# Mutating a minibinder against an Lrp/AsnC family regulator

The target was an Lrp/AsnC family transcriptional regulator from Maricaulis.

Target sequence: MRKLDQYDRSILRHLQRDGRMSIVDLAERVGLSKTPTQRRVKMLEDDGLIEHYAAVLDPASLGLNFCVWVMIRLGKHRRETVDEFLAAVAKNDAITECCLVTGGADYMLRVHARDIKDYRDFMMADLVNLPGVTEVTTHVVLDEPKTRSSLPLPTD

Starting binder sequence: MTVRDQIRRALDENGIEYEESDDEDGAHAFRIPAGSRSVAALRADDEVSQAPVSLLDLFVDLASGPDYDAELTVRVDEDGKVVSQTLRVRRRPN

Folding the sequences together gives this model.
């Protein structure tokens, strides 16, 4: 991939905020004409720096009013058990993030549920039965004052 | 009445057996070991009348307030059976 210049960075900044921005509007904002803007966007996509476009949904509008971070500890398990755990996580739509982390827990999951009762049922039916799990620790998200952050763009 | 007294009362009124302990970090723990009482501690809204208290409900109430932090941990054995549930409560620092 070629080095990012000021126009590439401006393009990425605007698209991170509005992925549906038209090429015409984007060109105006970054100070280029339509053709070089479109070429640069295509290059950023072809190079894989823009991975894909997706809609970001409002959980409250979907009735998903209870959000938690879940700390998972796995016991001493073979690689196959870890693979089964990750596969089970991947197919569970209520689990929206999964990270291997340092510290006392092994994995950190983000879970969305309708309400506390829904989460209680999910925890006892799904989380405690994930392959290899020995501890499930729940941290309720009380507020999200900053969500969906644009990635910082490198300067020259 | 202290928050610990409130938790004790809620558990006692619902017939839930529990153990208490203090952590070195100043947290107080209420542990519900495996048995018939652990099922009752997780049940809420099973009846049309007043629902029994669950540790998750207590945890959410405490964690939502300004004075206390709380943590709910469920331990599971090798067969996937719940061994215990522990509610830890700690006073928030200023």

All structures were computed models, and all binding outcomes were predictions rather than measurements.

## Leucine 42 to valine, leucine 56 to lysine, alanine 63 to aspartate

For this mutant, predicted binding was sharply down from the starting binder, which remained the current lead. In binder helix 3, Leu56 had rested against target Ile116, Tyr119 and Arg120. Lys56 held no steady contact and the binder docked differently, suggesting that this patch needed a nonpolar partner. Binder position 42 stayed off the interface, while position 63 went from grazing target Leu142 to grazing Met124.

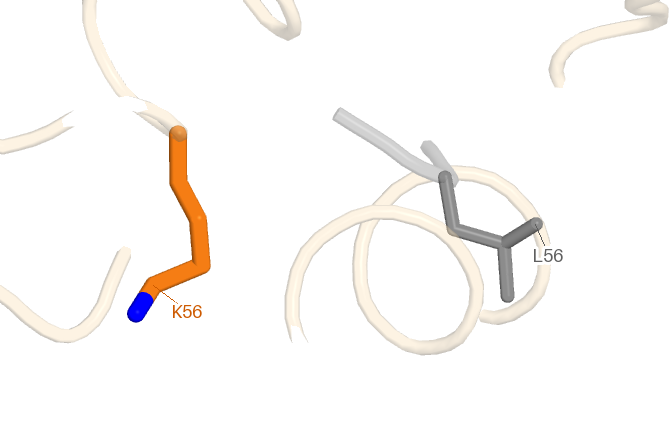
Leucine 56 to lysine, with the old binder laid onto the new pose: old side chain gray, new one orange, and no target residue (otherwise blue) near enough to draw. Each close-up shows one of several predicted models, with close polar atoms joined by dashes; only those that persist from model to model count as bonds in the text.

## Glutamate 71 to arginine, valine 76 to leucine, glycine 80 to methionine

This mutant was predicted to underperform the current lead. In binder strand 3, Glu71 had lain against target Thr137 and His139, whereas Arg71 only brushed Thr137 and Thr138. Binder Leu76 kept valine's contacts and added target Val133, and the loop residue Met80 settled against target Asn129. That extra packing apparently could not offset the accompanying changes.

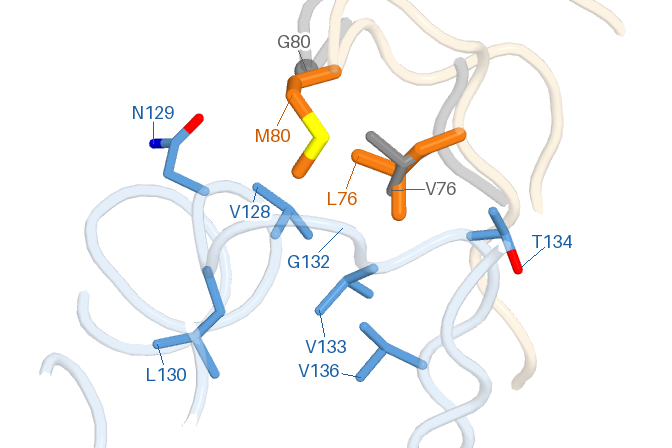
Valine 76 to leucine and glycine 80 to methionine, near target Val128, Asn129, Val133 and Thr134.

## Aspartate 45 to serine, valine 60 to aspartate, aspartate 77 to phenylalanine

The modeled interface after these mutations was plausibly less stable. Binder Val60, in helix 3, had nestled against target Phe66 and Ile116. Asp60 lost both and the pose changed, perhaps because a carboxylate is costly to bury against hydrophobic side chains. Neither new binder loop residue, Ser45 or Phe77, engaged the target steadily.

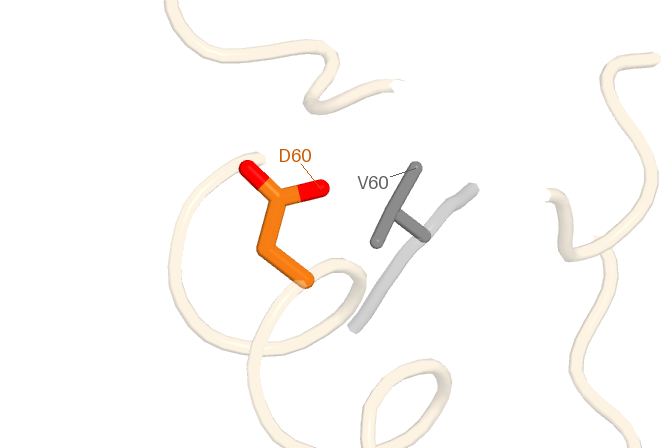
Valine 60 to aspartate, with the old binder laid onto the new pose and no target residue in range.

## Glutamate 71 to arginine, threonine 73 to asparagine, arginine 75 to glycine

The prediction for these strand 3 mutations was weaker binding. Binder Arg71 kept target His139 but lost Thr137, while Asn73 hydrogen-bonded to target Glu135 as well as Thr137. Binder Gly75 gave up arginine's salt bridge to Glu135. That loss, together with glycine's poor strand propensity, offered a likely explanation, although it was not tested alone.

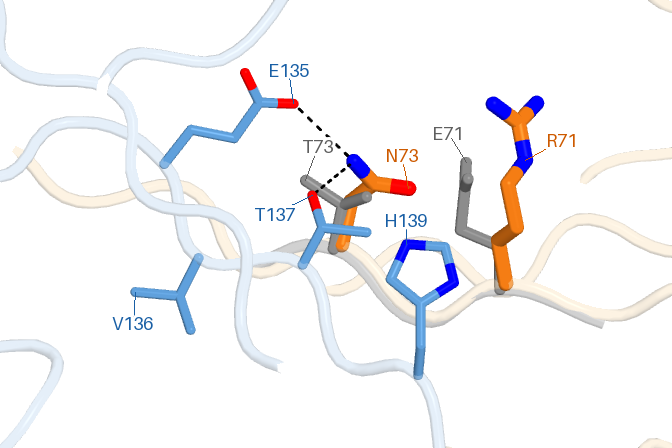
Threonine 73 to asparagine and glutamate 71 to arginine, beside target Glu135, Thr137 and His139.

## Phenylalanine 59 to arginine

This mutant fell far behind the current lead in the predictions. Binder Phe59, in helix 3, had covered Thr138 and Val140 on a target strand. With arginine there, the binder could not be placed reliably. The single mutation suggested that this small, uncharged surface was a poor home for a positive charge.

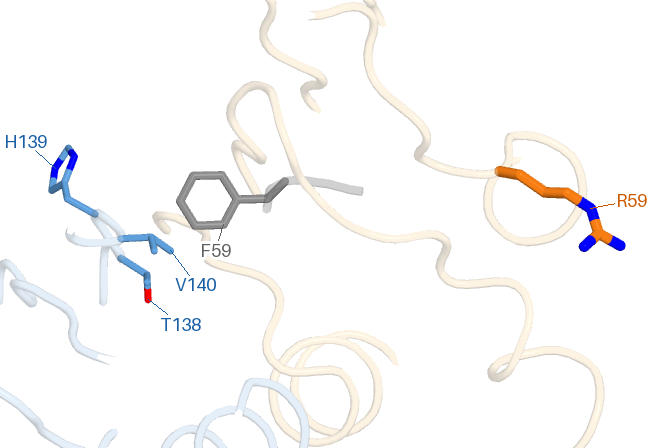
Phenylalanine 59 to arginine, laid onto the earlier pose, with target Thr138, His139 and Val140.

## Leucine 42 to tryptophan, aspartate 45 to tyrosine, leucine 72 to serine

These mutations plausibly destabilized the modeled interface. Binder Trp42 reached target Met124 from helix 2, Tyr45 found no lasting partner, and Ser72 preserved the backbone hydrogen bond to target Thr138. The contacts therefore did not explain the decline. Losing leucine's bulk may have loosened the binder's own packing.

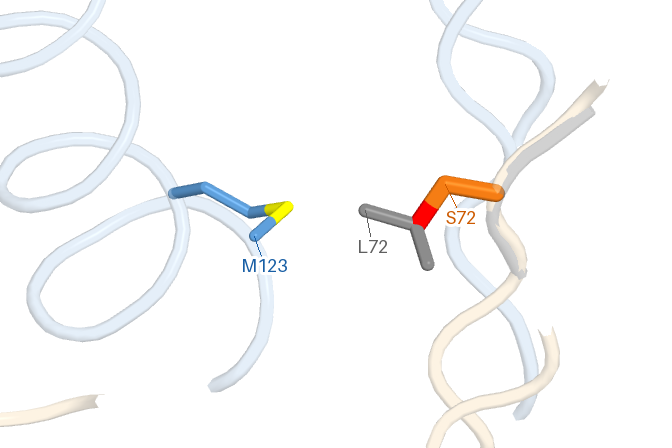
Leucine 72 to serine, with target Met123.

## Phenylalanine 59 to methionine

Predicted binding went up, and this mutant became the current lead. Binder Met59 met the same target residues as phenylalanine, Thr138 and Val140, so no new partner accounted for the gain. A flexible nonpolar chain may have fitted these branched side chains better than a rigid ring.

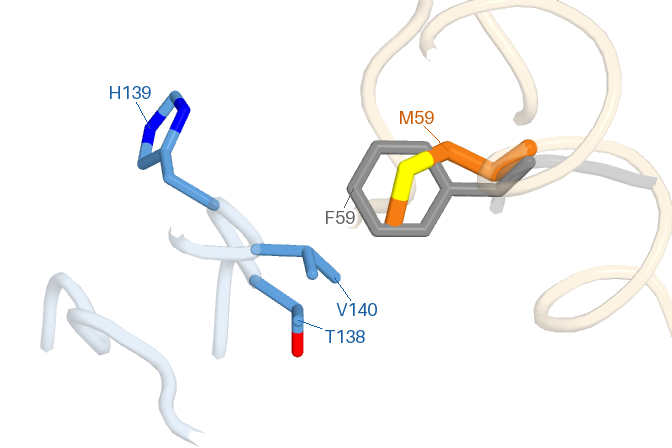
Phenylalanine 59 to methionine, with target Thr138, His139 and Val140.

## Serine 54 to alanine, aspartate 57 to arginine, valine 74 to lysine

This mutant was predicted to trail the current lead by a wide margin. Binder Ala54 lost a faint contact with target Arg120, and Arg57 replaced a salt bridge to that residue with a like charge. Binder Lys74 retained target Met123 and the backbone bond to Val136, but lost Val128. The pose shifted, and binder Val60 left target Ile116. Either new positive charge could have been responsible.

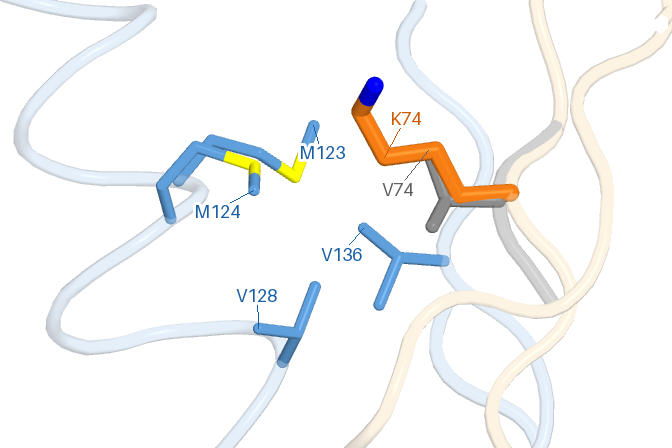
Valine 74 to lysine, among target Met123, Met124, Val128 and Val136.

## Leucine 56 to histidine, leucine 72 to arginine, valine 74 to phenylalanine

The computed interface was plausibly much less stable, and no dependable arrangement emerged. Binder Leu56 had packed against target Ile116, Tyr119, Arg120 and Thr138, while Leu72 and Val74 had paired with the target's strand. Added polarity at 56 or 72 might have hurt, as might a ring crowding target Met123 and Val128.

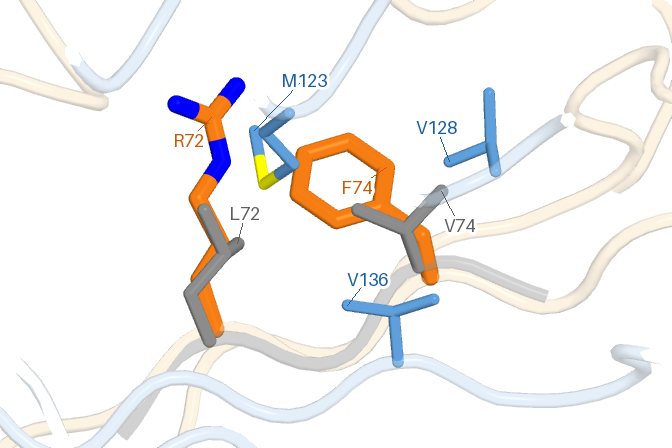
Valine 74 to phenylalanine and leucine 72 to arginine, with target Met123, Val128 and Val136.

## Threonine 73 to serine

Predicted binding was flat, so threonine stayed. Binder Ser73 still lay against target Glu135 and hydrogen-bonded to Thr137, suggesting that threonine's methyl group mattered little. Nearby, binder Glu71 gained contact with target His139, while Arg75 lost its salt bridge to target Glu135 at no evident net cost.

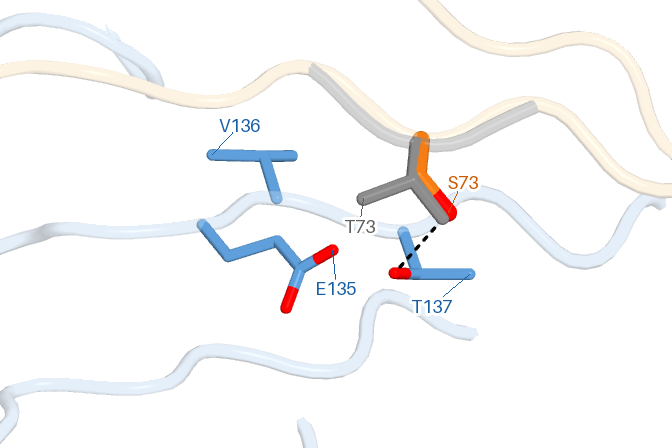
Threonine 73 to serine, opposite target Glu135, Val136 and Thr137.

## Aspartate 45 to serine, serine 54 to glycine, aspartate 57 to glutamate

This mutant was expected to perform like the current lead and was not kept. Binder Glu57 preserved aspartate's charge, its contact with target Ile116 and its salt bridge to Arg120. Binder Ser45 and Gly54 had no steady partners. Binder Asp46 also paired with Arg120, without apparent benefit.

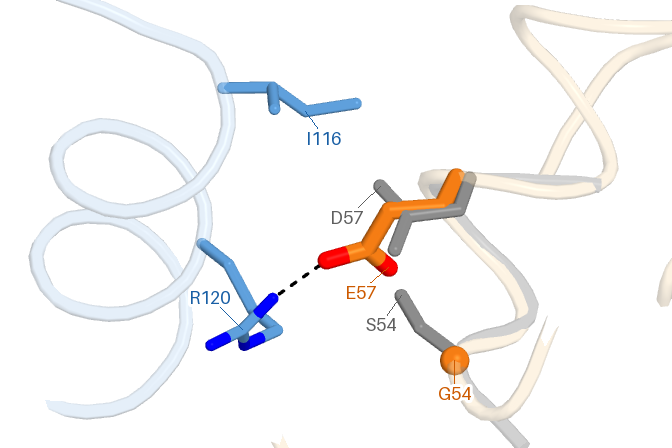
Aspartate 57 to glutamate and serine 54 to glycine, with target Ile116 and Arg120.

## Valine 76 to tryptophan, aspartate 77 to isoleucine, valine 82 to phenylalanine

After these mutations, the predicted interface was plausibly far less stable. Binder Val76 had sat against target Val128 and Thr134, sharing a backbone hydrogen bond with the latter, while loop residues Asp77 and Val82 had only skimmed the target. The mutant could not be docked convincingly, possibly because two large rings overfilled this end of the interface.

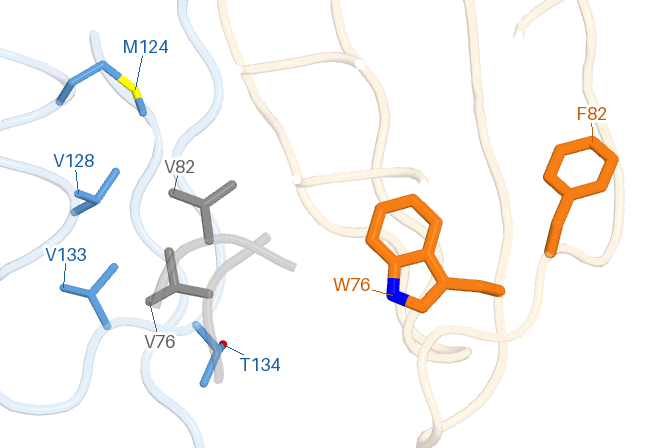
Valine 76 to tryptophan and valine 82 to phenylalanine, laid onto the earlier pose, with target Met124, Val128, Val133 and Thr134.

## Valine 53 to leucine, aspartate 57 to glutamate, valine 74 to isoleucine

Predicted binding held level, and the current lead stood. Binder Ile74 reproduced valine's packing with target Met123 and Val128 and its backbone bond to Val136, so one more carbon seemed tolerable. Binder Glu57 kept target Ile116 but lacked the Arg120 salt bridge this time. Binder Leu53 made no steady contact, and Glu71 picked up target His139.

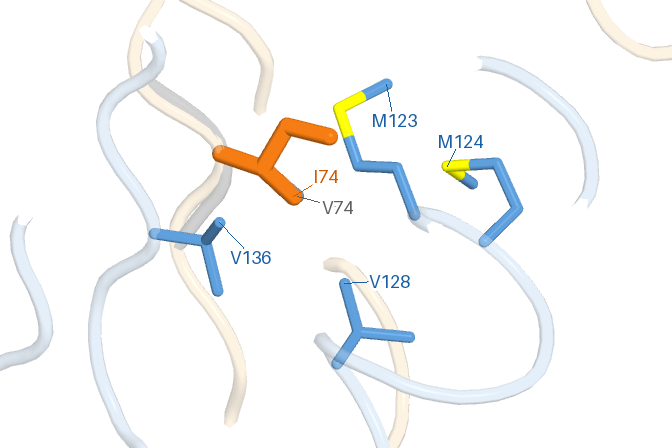
Valine 74 to isoleucine, among target Met123, Met124, Val128 and Val136.

## Valine 53 to leucine

This single mutant roughly matched the current lead in the predictions and was set aside. Neither side chain engaged the target steadily from helix 3, which probably explained the indifference. Elsewhere, binder Glu71 again gained target His139.

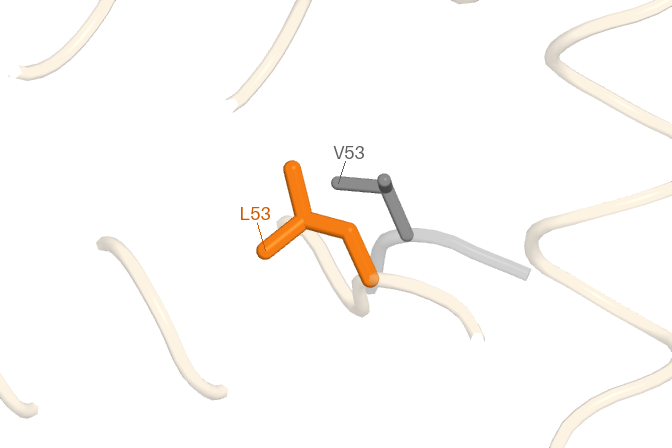
Valine 53 to leucine, with no target residue near enough to draw.

## Glutamine 50 to glutamate

The modeled interface was plausibly as stable as before, and glutamine stayed. Binder position 50, in helix 3, had no lasting target contact in either form, leaving the new charge without a partner across the interface. Binder Glu71 once more met target His139.

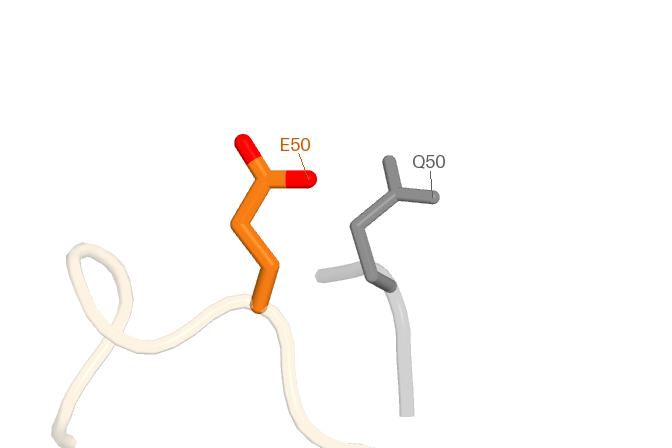
Glutamine 50 to glutamate, with the old binder laid onto the new pose and no target residue in range.

## Alanine 63 to histidine, valine 74 to isoleucine, arginine 75 to asparagine

Here, predicted binding was down. Binder His63 packed more fully against target Leu142, and Ile74 kept valine's contacts. However, binder Asn75 lost the salt bridge and merely grazed target Thr134 and Glu135. Binder Met59 and Val60 also lost target Thr138 and Ile116, respectively, so the cost could have arisen in either the strand or the helix.

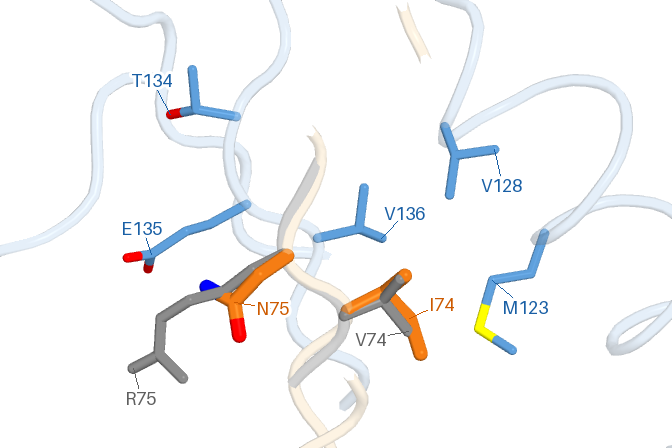
Valine 74 to isoleucine and arginine 75 to asparagine, with target Met123, Val128, Thr134 and Glu135.

## Alanine 51 to leucine, valine 53 to leucine, glutamine 85 to phenylalanine

This mutant was predicted to outperform the current lead and replaced it. None of the three positions had held steady target contacts. Now binder Leu53 lay against target Ile116, Lys117 and Arg120, and Phe85 reached target Met124 from strand 4, while Leu51 remained uninvolved. Binder Pro52 gained target Arg120 and Met124, and Ser49 formed a backbone hydrogen bond to Arg120, although binder Asp57 lost target Ile116 and Met59 lost Thr138.

Broader nonpolar coverage of the target's helical surface probably helped. Since Leu53 alone had been neutral, its new role seemed to depend on its companions.

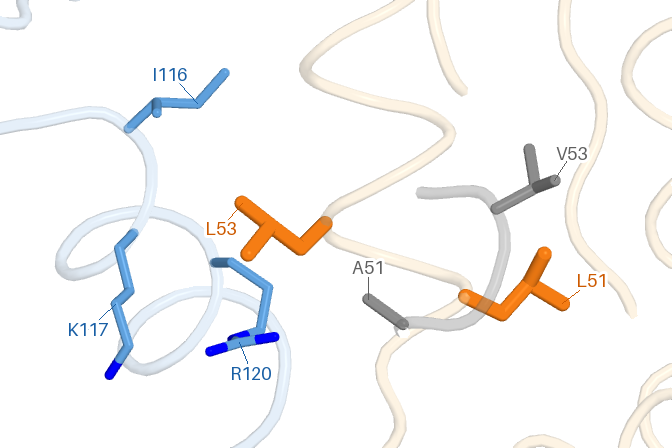
Valine 53 to leucine and alanine 51 to leucine, with the old binder laid onto the new pose, near target Ile116, Lys117 and Arg120.

## Serine 38 to alanine, valine 48 to proline, glutamine 50 to glutamate

The modeled interface was plausibly more stable, and all three mutations were kept. Binder Gln50 had only brushed target Arg120, whereas Glu50 formed a salt bridge with it. Binder Ala38 and Pro48 made no steady target contacts. Binder Leu56, Met59 and Val76 gained target Met123, Thr138 and Val133, respectively, while Ser49 lost its hydrogen bond.

Glu50 had been neutral earlier. The intervening mutations, or proline stiffening the nearby loop, may have brought it within reach of Arg120.

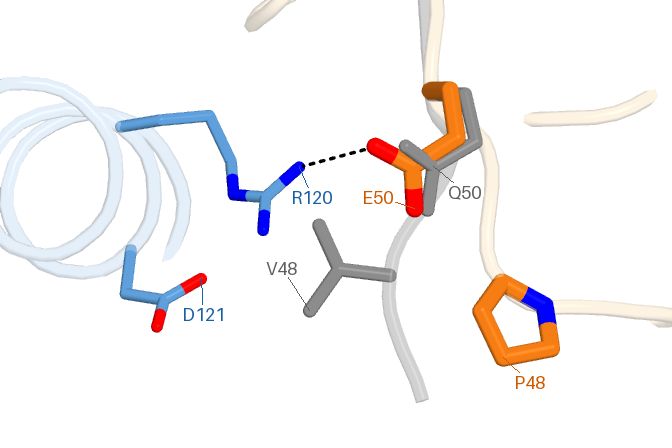
Glutamine 50 to glutamate and valine 48 to proline, with target Arg120 and Asp121.

## The resulting binder and the target's preferences

This last mutant was the best design overall, with far better predicted binding than the start. It carried Ala38, Pro48, Glu50, Leu51, Leu53, Met59 and Phe85.

Final binder sequence: MTVRDQIRRALDENGIEYEESDDEDGAHAFRIPAGSRAVAALRADDEPSELPLSLLDLMVDLASGPDYDAELTVRVDEDGKVVSFTLRVRRRPN

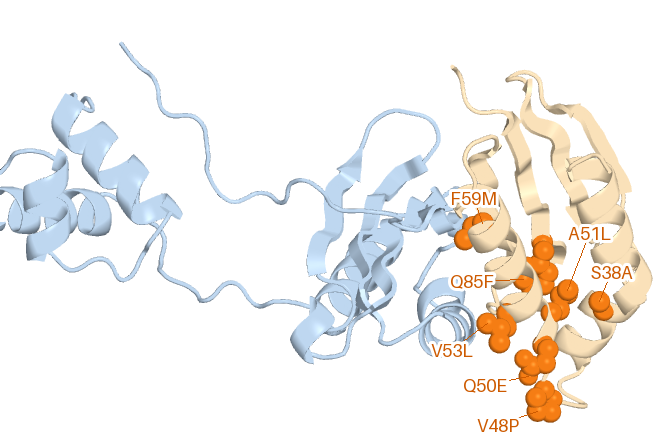
The final complex, with the target pale blue, the binder pale orange and side chains that differ from the start as orange spheres.

The predictions favored a binder strand paired with the target's strand, through backbone hydrogen bonds from binder positions 72, 74 and 76 to target Thr138, Val136 and Thr134. Leucine at 72 and compact aliphatic residues at 74 and 76 suited this arrangement. Between them, the favored designs kept Glu71 against target Thr137 and His139, a small hydroxyl side chain at 73 for Thr137, and Arg75 opposite target Glu135.

On binder helix 3, the predictions favored nonpolar side chains: leucines at 53 and 56 against target Ile116 and Arg120, methionine at 59 over target Thr138 and Val140, and valine at 60 beside target Phe66. Glutamate at 50 complemented target Arg120, although both it and Leu53 engaged only alongside other mutations.

The models disfavored arginine at binder position 59. With less certainty, because those mutations came in groups, they also argued against charges at 56, 60 or 74, large rings at 74 or 76, and giving up Glu71, Leu72 or Arg75.